# Editing an antibody Fv against a Helicobacter FkbM protein

## The starting design

The starting design is an antibody Fv set against a Methyltransferase FkbM domain-containing protein from Helicobacter, possibly just one domain of it. Every structure and binding outcome here is a computed prediction, and nothing has been measured.

Target sequence: MKIDTDGFDFKVLRSARETLEMHKPCIYFEWDKFHLEAQNENVLSIFSFLGELGYEWAIIYDNFGNLLCTISTSDTQNLALLMKYTKISNCNIFYYDVLLFHSISDCEEYLRYKGV

Starting Fv: VH: QVQLQQSDAELVKPGASVKISCKASGYDLTDHFLHWVKQKPEQGLEWIGYILAYLGSIKYNEKFKGKATLTADKSSSTAYMQLNSLTSEDSAVYFCKMRRKGYWGQGTTLTVSS VL: DIVMTQSQKFMSTSLGNRVSVTCKASQNLYGFLAWFQQKPGQSPKTLIYSATYRRSGVPDRFTGSGSGTDFTLTINNVQSEDLAEYFCQQSYNYPLTFGGGTKLEIK

Modelled complex:
Amino acid sequence: MKIDTDGFDFKVLRSARETLEMHKPCIYFEWDKFHLEAQNENVLSIFSFLGELGYEWAIIYDNFGNLLCTISTSDTQNLALLMKYTKISNCNIFYYDVLLFHSISDCEEYLRYKGV
Amino acid sequence: QVQLQQSDAELVKPGASVKISCKASGYDLTDHFLHWVKQKPEQGLEWIGYILAYLGSIKYNEKFKGKATLTADKSSSTAYMQLNSLTSEDSAVYFCKMRRKGYWGQGTTLTVSS
Amino acid sequence: DIVMTQSQKFMSTSLGNRVSVTCKASQNLYGFLAWFQQKPGQSPKTLIYSATYRRSGVPDRFTGSGSGTDFTLTINNVQSEDLAEYFCQQSYNYPLTFGGGTKLEIK
Repeated sequence: MKIDTDGFDFKVLRSARETLEMHKPCIYFEWDKFHLEAQNENVLSIFSFLGELGYEWAIIYDNFGNLLCTISTSDTQNLALLMKYTKISNCNIFYYDVLLFHSISDCEEYLRYKGV
Repeated sequence: QVQLQQSDAELVKPGASVKISCKASGYDLTDHFLHWVKQKPEQGLEWIGYILAYLGSIKYNEKFKGKATLTADKSSSTAYMQLNSLTSEDSAVYFCKMRRKGYWGQGTTLTVSS
Repeated sequence: DIVMTQSQKFMSTSLGNRVSVTCKASQNLYGFLAWFQQKPGQSPKTLIYSATYRRSGVPDRFTGSGSGTDFTLTINNVQSEDLAEYFCQQSYNYPLTFGGGTKLEIK
């Protein structure tokens, strides 16, 4: 499942809860501080929601399409640091693209397919 | 409906060790975070630690370092918790739990008695 | 460590009533909060995850609310099978920690 809205994908993901539990699709969304702050949304809470549905691993891309890291959806300290980084003055990274898999083996298979 | 099956209750003497198992059916538990939890009636619930066997990632609550050892066997999709140097304070019900869908094992009662 | 406080250890109510179980965290959890039900002699059952979302199969009469440090599990139209102990748990920081529990009695 790919969800590509202007950083407000969280409402769409939350409304798709039943589909996520049943079909366990790969999830792709934009994690954007600007749109979330404008809506007064908690930028970390989506990882609690998705993690409890079984999405325990994420691949993080910067806004230039470069793979930055893989990270557990329970690694709240580093998730918070990633978001803080986008708030640094003159930072060229303003948001991330997040790709999640329901299992770590699927995540690693995807990375191998992409030559990473 | 039962996704996590734990080993049977244990009655052991102080100073012994015990190894409690937790087996998943229908999927590979080593591909997900598996948590262990201790329950005593007067203390409620305590988190012991987790194992993510696929990546070899293990974390312990500092309170249980040296007391508990977490391992897993991928071929049998079974996780284990070994408790060492048992005392009466280790008498409790022990649960395994997966974050995914909030599955809990049925619990393993450990009684440490002379 | 994040301290989880359930100030009410015991609650008593009648069938059909509404009850609220409260849970307070020593710091912001950013929605990393779950509620469990444990009936006598049974393992815990997850009711609510991510503060407000019901697990599949949990009756609509259970609702989770709150944010930041203050969270509430509300049981509407209490049924006899709701006789249980209710725990909150944070998963924001290690070590993961639980509230002390609230035992609900049905008159």

HC and LC mark the binder's heavy and light chains, and residues without either label belong to the target. Numbering runs sequentially along each chain rather than following an antibody scheme.

The light chain lies along the target helix that carries Leu44, Ser48 and Phe49, and also reaches Arg14, Arg17 and Thr76. The heavy chain's first two loops cover Glu56, Trp57 and the stretch from His102 to Glu108. Its third loop sits between these patches, around Glu52.

## LC S50D and LC S56I

With LC S50D and LC S56I, interaction with the target is predicted to be strongly disfavoured. In CDR-L2, LC Ser50 rests against Ser48 and Phe49, hydrogen bonding to the former and to the latter's backbone, while LC Ser56 only grazes Glu21. The mutant has no reliable placement on the target. Burying a charge against the helix is a plausible cost, but the two edits cannot be separated.

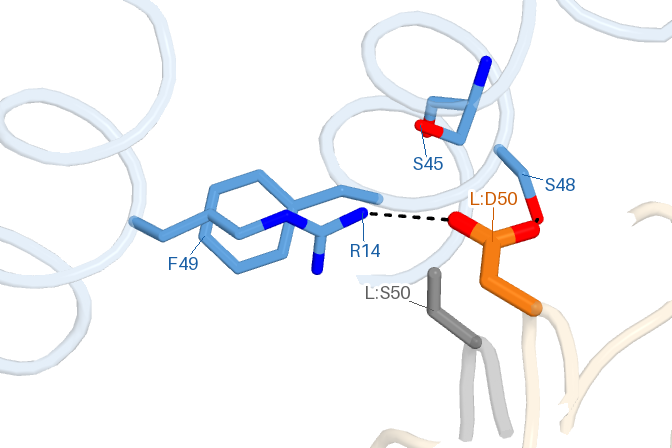
LC S50D beside Arg14, Ser45, Ser48 and Phe49, with the old side chain gray, the new one orange and target residues blue. The close-ups each come from a single predicted structure, whose polar contacts are dashed; the description keeps to bonds found in a majority of the models.

## LC G31H

After LC G31H, the predicted affinity is much lower. LC Gly31, in CDR-L1, hydrogen bonds to Ser48 through its backbone, and with histidine the docking becomes uncertain. Glycine allows close approach and unusual backbone angles, so a ring may crowd the helix or distort the loop.

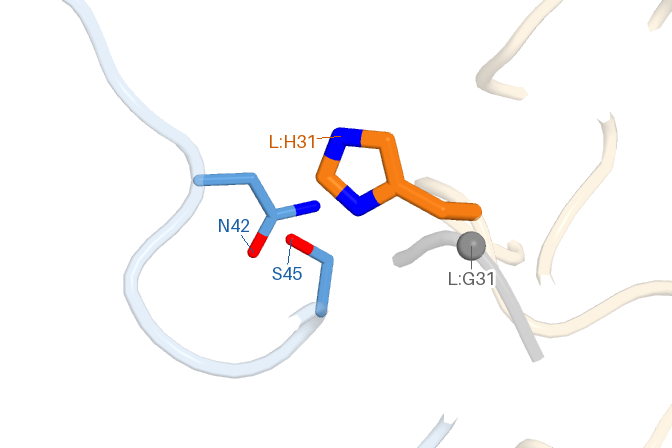
LC G31H laid onto the earlier design's pose, near Asn42 and Ser45.

## LC Y92Q

For LC Y92Q, the predicted binding outlook is strongly negative. LC Tyr92, in CDR-L3, leans on Leu44 and Thr76 and makes a backbone hydrogen bond to Thr76. The mutant yields no dependable complex. Glutamine keeps the same backbone groups, so the likelier loss is the ring's broad nonpolar surface.

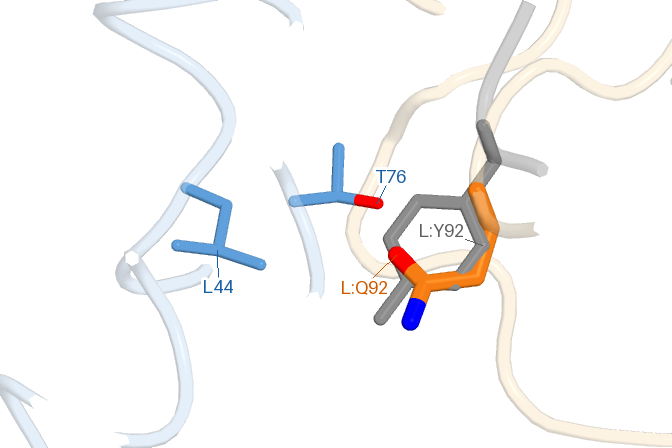
LC Y92Q with Leu44 and Thr76.

## LC F32S

The bottom line on LC F32S is far poorer predicted binding. LC Phe32, in CDR-L1, nestles among Leu44, Phe47, Ser48 and Thr76. With serine, the Fv cannot be placed with confidence, probably because a small polar side chain leaves this largely hydrophobic site unfilled.

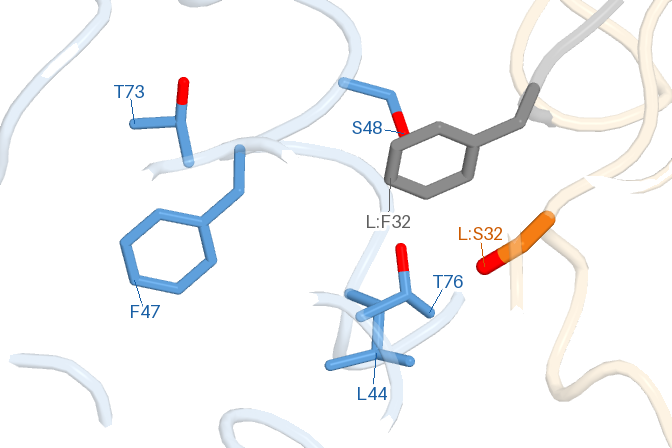
LC F32S among Leu44, Phe47, Ser48, Thr73 and Thr76.

## HC L52Y and LC F32L

Under HC L52Y and LC F32L, the modelled interaction is heavily disfavoured, and the binding pose is again unclear. HC Leu52, in CDR-H2, touches Trp57 and Ile104, where tyrosine may be too bulky. Leucine keeps LC position 32 hydrophobic but gives up the flat ring. Either edit could be responsible, so this mutant does not prove that the ring is required.

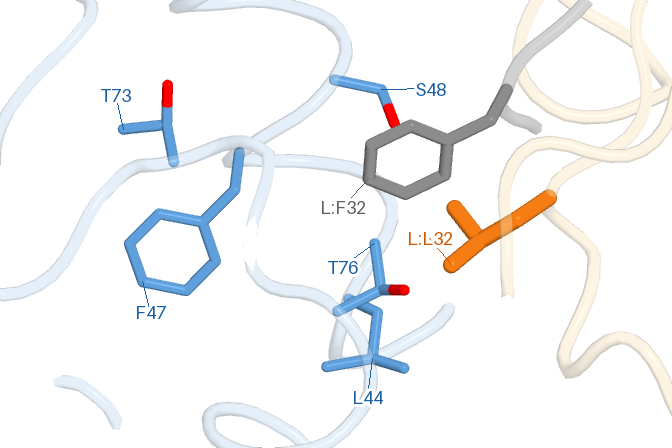
LC F32L with Leu44, Phe47, Ser48, Thr73 and Thr76.

## LC R54E and LC Y92H

After LC R54E and LC Y92H, the computed affinity falls sharply, and no trustworthy pose emerges. LC Arg54, in CDR-L2, binds Arg17 through its backbone, so the effect of reversing its charge is hard to read. Histidine offers Leu44 and Thr76 a smaller, more polar ring than tyrosine. That fits the glutamine result, although this pair cannot isolate it.

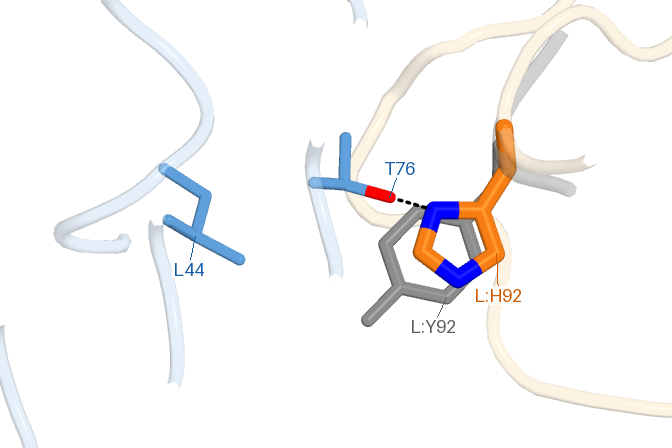
LC Y92H with Leu44 and Thr76.

## HC F33E and LC Y92F

For HC F33E with LC Y92F, the predicted outlook is positive. In CDR-H1, HC Phe33 lies against Glu56, Trp57 and Ser72. Glutamate gives up Trp57 but hydrogen bonds to Ser72 and Ser74, and to Glu56 through the backbone. Those bonds may outweigh the like charge of nearby Glu56.

LC Phe92 keeps all of the tyrosine's contacts, suggesting that the hydroxyl is dispensable. Elsewhere, HC Arg99 loses a salt bridge to Glu52. Neither edit can take sole credit, and both are carried into the best design so far.

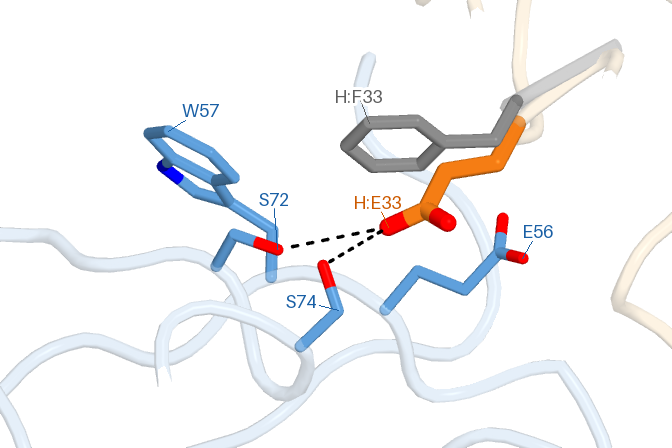
HC F33E with Glu56, Trp57, Ser72 and Ser74.

## HC L52V and HC K101L

HC L52V and HC K101L together bring improved predicted binding. The shorter HC Val52 keeps Ile104 but loses Trp57. In CDR-H3, HC Leu101 preserves the lysine's backbone hydrogen bond with Glu52 and adds contacts with Glu21 and Leu53, while the HC Arg99 salt bridge returns. Nonpolar contact with Leu53 is an appealing explanation, though neither edit is tested alone. Both join the best design so far.

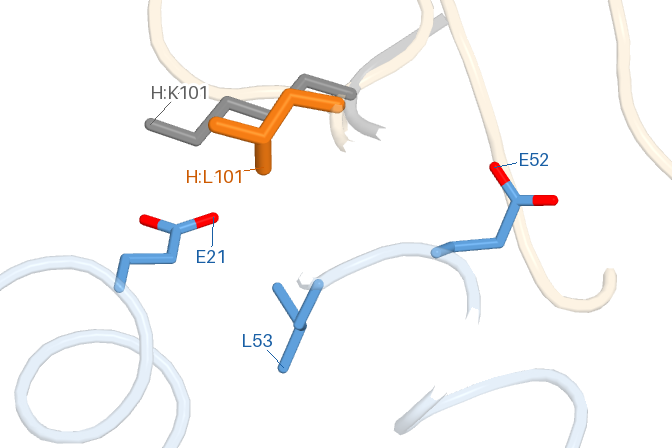
HC K101L with Glu21, Glu52 and Leu53.

## LC S50R

With LC S50R, interaction is predicted to be strongly disfavoured. LC Ser50 fits closely against Ser48 and Phe49, and with arginine no clear docking is found. The aspartate mutant also fares badly, albeit with a second edit, which suggests that this spot suits a small neutral residue better than either charge.

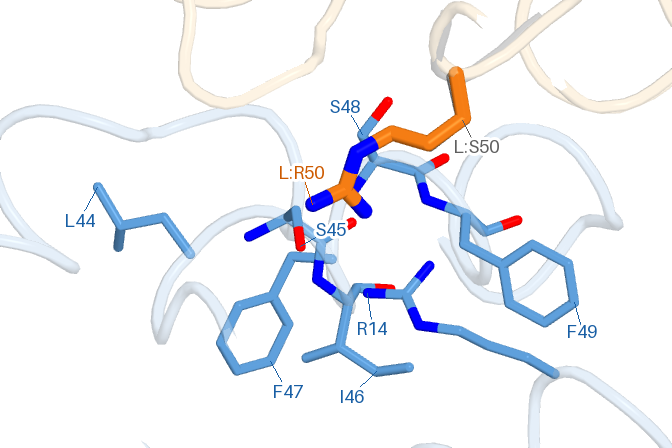
LC S50R laid onto the earlier design's pose, near Arg14 and the stretch from Leu44 to Phe49.

## LC Y49T and LC N93D

After LC Y49T and LC N93D, the expected affinity is far lower. The framework residue LC Tyr49 spans Phe49, Glu52 and Leu53, whereas threonine reaches only Glu52. Its neighbour LC Ser50 also loses contact with Ser48 and Phe49. In CDR-L3, LC Asp93 keeps the asparagine's hydrogen bond to Gln77 and adds close contact there. The missing ring is therefore the likelier cause, though the added charge could contribute.

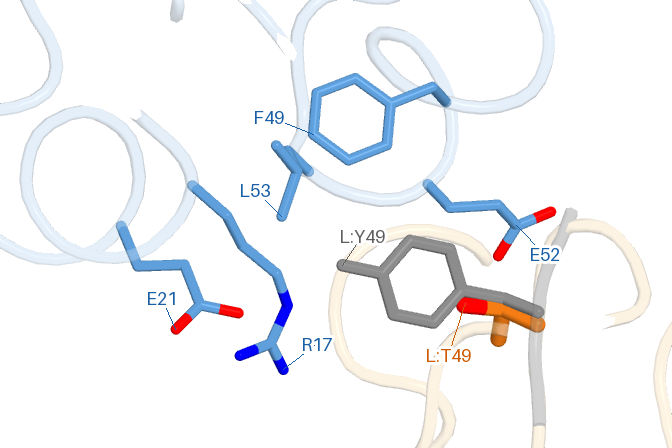
LC Y49T with Arg17, Glu21, Phe49, Glu52 and Leu53.

## HC R99Y

The predicted outlook for HC R99Y is negative. From CDR-H3, HC Arg99 hydrogen bonds to Thr73 and the Phe47 backbone, touches Gly51 and Ser74, and pairs with Glu52. Tyrosine merely brushes Glu56, and HC Glu33 and HC Leu101 each lose a hydrogen bond too, despite new ones elsewhere. A rigid ring apparently cannot replace arginine's long reach and multiple hydrogen bond donors.

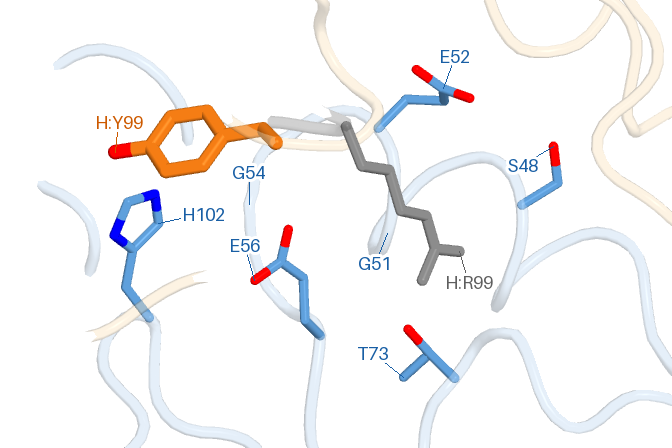
HC R99Y near Gly51, Glu52, Glu56 and Thr73.

## LC L96Y

The bottom line on LC L96Y is improved predicted binding. LC Leu96, in CDR-L3, has no consistent contact with the target, and tyrosine only skims Ser74. That serine gains a hydrogen bond from HC Arg99 and loses one from LC Tyr94. These contacts do not clearly explain the gain, though the larger ring may support the neighbouring loops. The edit is carried into the best design so far.

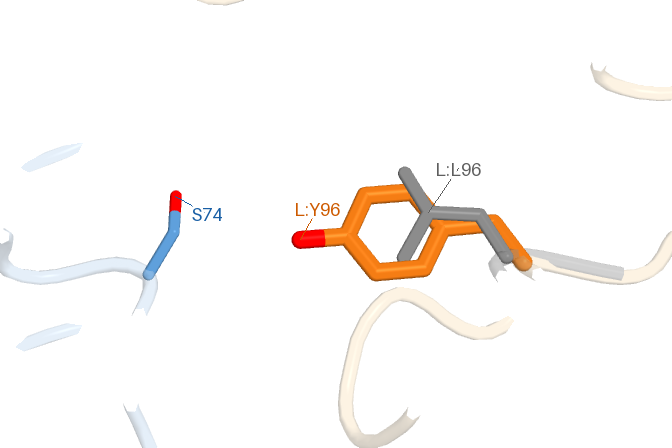
LC L96Y near Ser74.

## HC E33D and LC S56G

Under HC E33D and LC S56G, the computed interaction is disfavoured. Aspartate is one carbon shorter than glutamate: it keeps the backbone bond and the like-charge proximity to Glu56, but loses the hydrogen bond to Ser74. HC Arg99 also loses its bonds to Phe47 and Thr73. LC Gly56 gives up only a faint touch on Glu21, so the shorter acid is the more probable cause.

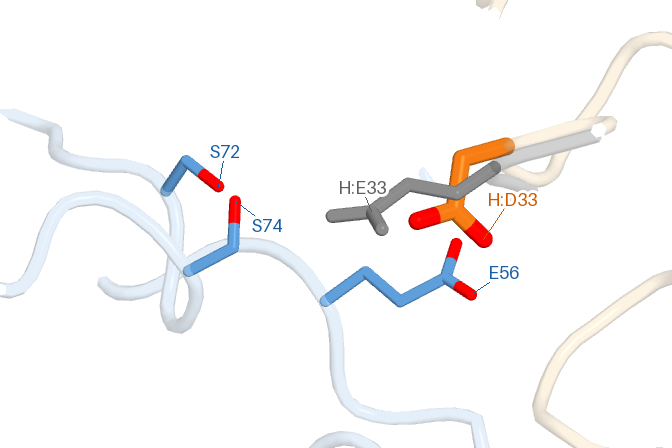
HC E33D with Glu56, Ser72 and Ser74.

## HC D31S

After HC D31S, the predicted affinity is about the same. HC Asp31, in CDR-H1, hydrogen bonds to Ser105 and to the backbone of Ile104 and Ser105, as acids often do at the start of a helix. Serine makes only glancing contacts. Those bonds may add little overall, perhaps because water can replace them. The best design so far keeps aspartate.

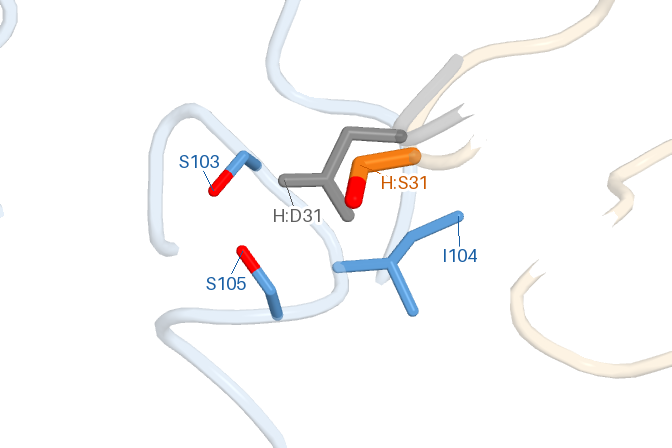
HC D31S with Ser103, Ile104 and Ser105.

## HC Y54H

For HC Y54H, the predicted outlook is neutral. In CDR-H2, histidine reproduces the tyrosine's contacts with Ile104, Ser105 and Glu108, including the hydrogen bond to Glu108. Either ring seems adequate when it brings a hydrogen bond donor. The edit is not carried forward.

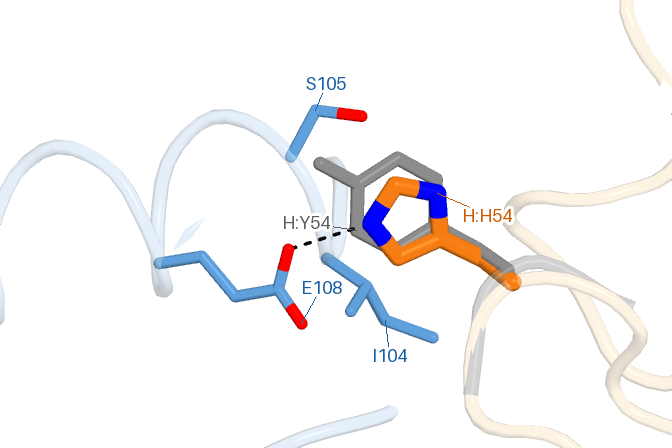
HC Y54H with Ile104, Ser105 and Glu108.

## HC R100K

HC R100K leaves predicted binding essentially unaffected. In CDR-H3, both side chains lie against Gly54 and His102. Lysine loses the hydrogen bond to His102 but also escapes the like charge of Lys24, and these effects may cancel. The best design so far retains arginine.

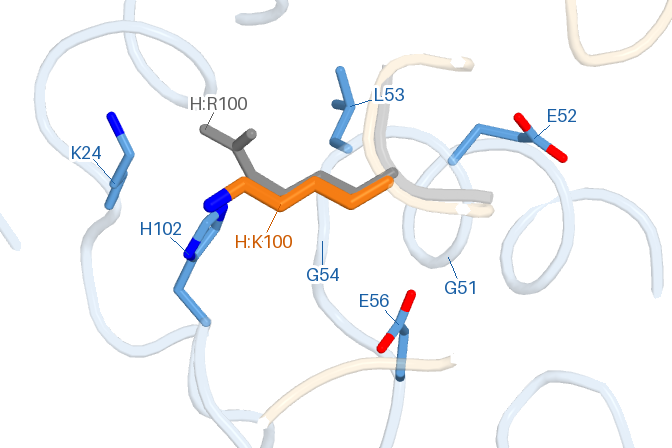
HC R100K near Lys24, Gly54 and His102.

## HC D31L and HC R99N

With HC D31L and HC R99N, interaction is expected to be disfavoured. HC Leu31 loses the aspartate's hydrogen bonds, while HC Asn99 loses those to Phe47, Thr73 and Ser74 and hardly reaches Glu56. HC Arg100 takes over the Phe47 and Gly51 contacts at the expense of Gly54 and its bond to His102. Since HC D31S is neutral and HC R99Y is costly, losing HC Arg99 is the likelier cause, although leucine is untested alone.

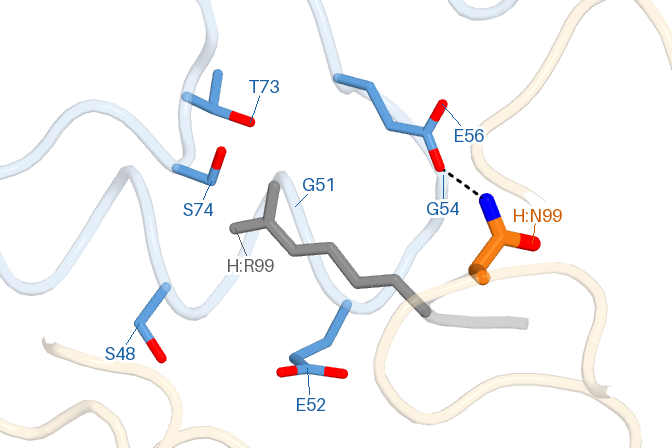
HC R99N near Gly51, Glu56, Thr73 and Ser74.

## The final design

The best design overall carries HC F33E, HC L52V, HC K101L, LC Y92F and LC L96Y. It is predicted to bind far better than the start, with a confidently modelled interface.

Final Fv: VH: QVQLQQSDAELVKPGASVKISCKASGYDLTDHELHWVKQKPEQGLEWIGYIVAYLGSIKYNEKFKGKATLTADKSSSTAYMQLNSLTSEDSAVYFCKMRRLGYWGQGTTLTVSS VL: DIVMTQSQKFMSTSLGNRVSVTCKASQNLYGFLAWFQQKPGQSPKTLIYSATYRRSGVPDRFTGSGSGTDFTLTINNVQSEDLAEYFCQQSFNYPYTFGGGTKLEIK

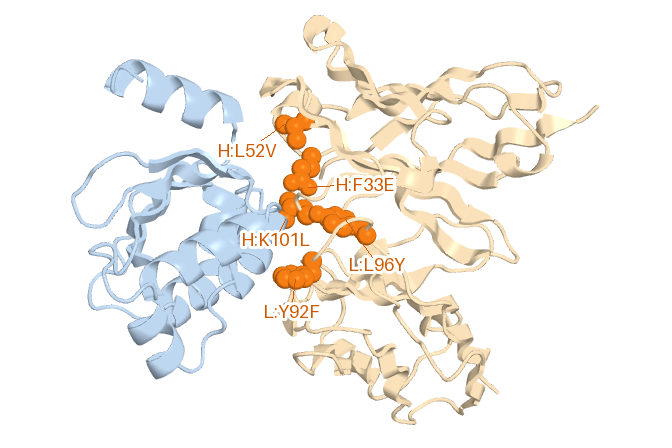
The whole final complex, with the target pale blue, the binder pale orange and the side chains that differ from the start as orange spheres.

## What this target wants from a binder

The predictions favour large, mostly nonpolar rings along the target helix from Leu44 to Leu53. LC Phe32 and LC Phe92 cover Leu44 and Thr76, and LC Tyr49 lies over Phe49 and Glu52. Between them, LC Gly31 and LC Ser50 approach Ser48 closely and are best left small and neutral.

On the heavy chain, the predictions favour reach. HC Arg99 ties the Phe47 backbone to Thr73 and Ser74, and HC Glu33 extends to Ser74. HC Leu101 against Leu53 and HC Val52 are favoured as a pair, and LC Tyr96 helps for reasons that remain unclear. There is more freedom near His102 to Glu108, where HC Ser31, HC His54 and HC Lys100 are each tolerated.

The changes to avoid are bulk or charge beside Ser48, small or polar replacements for the light chain's rings at positions 32, 49 and 92, a shorter acid at HC position 33, and loss of HC Arg99. The evidence is firmest where an edit is tested alone, and all of it awaits experiment.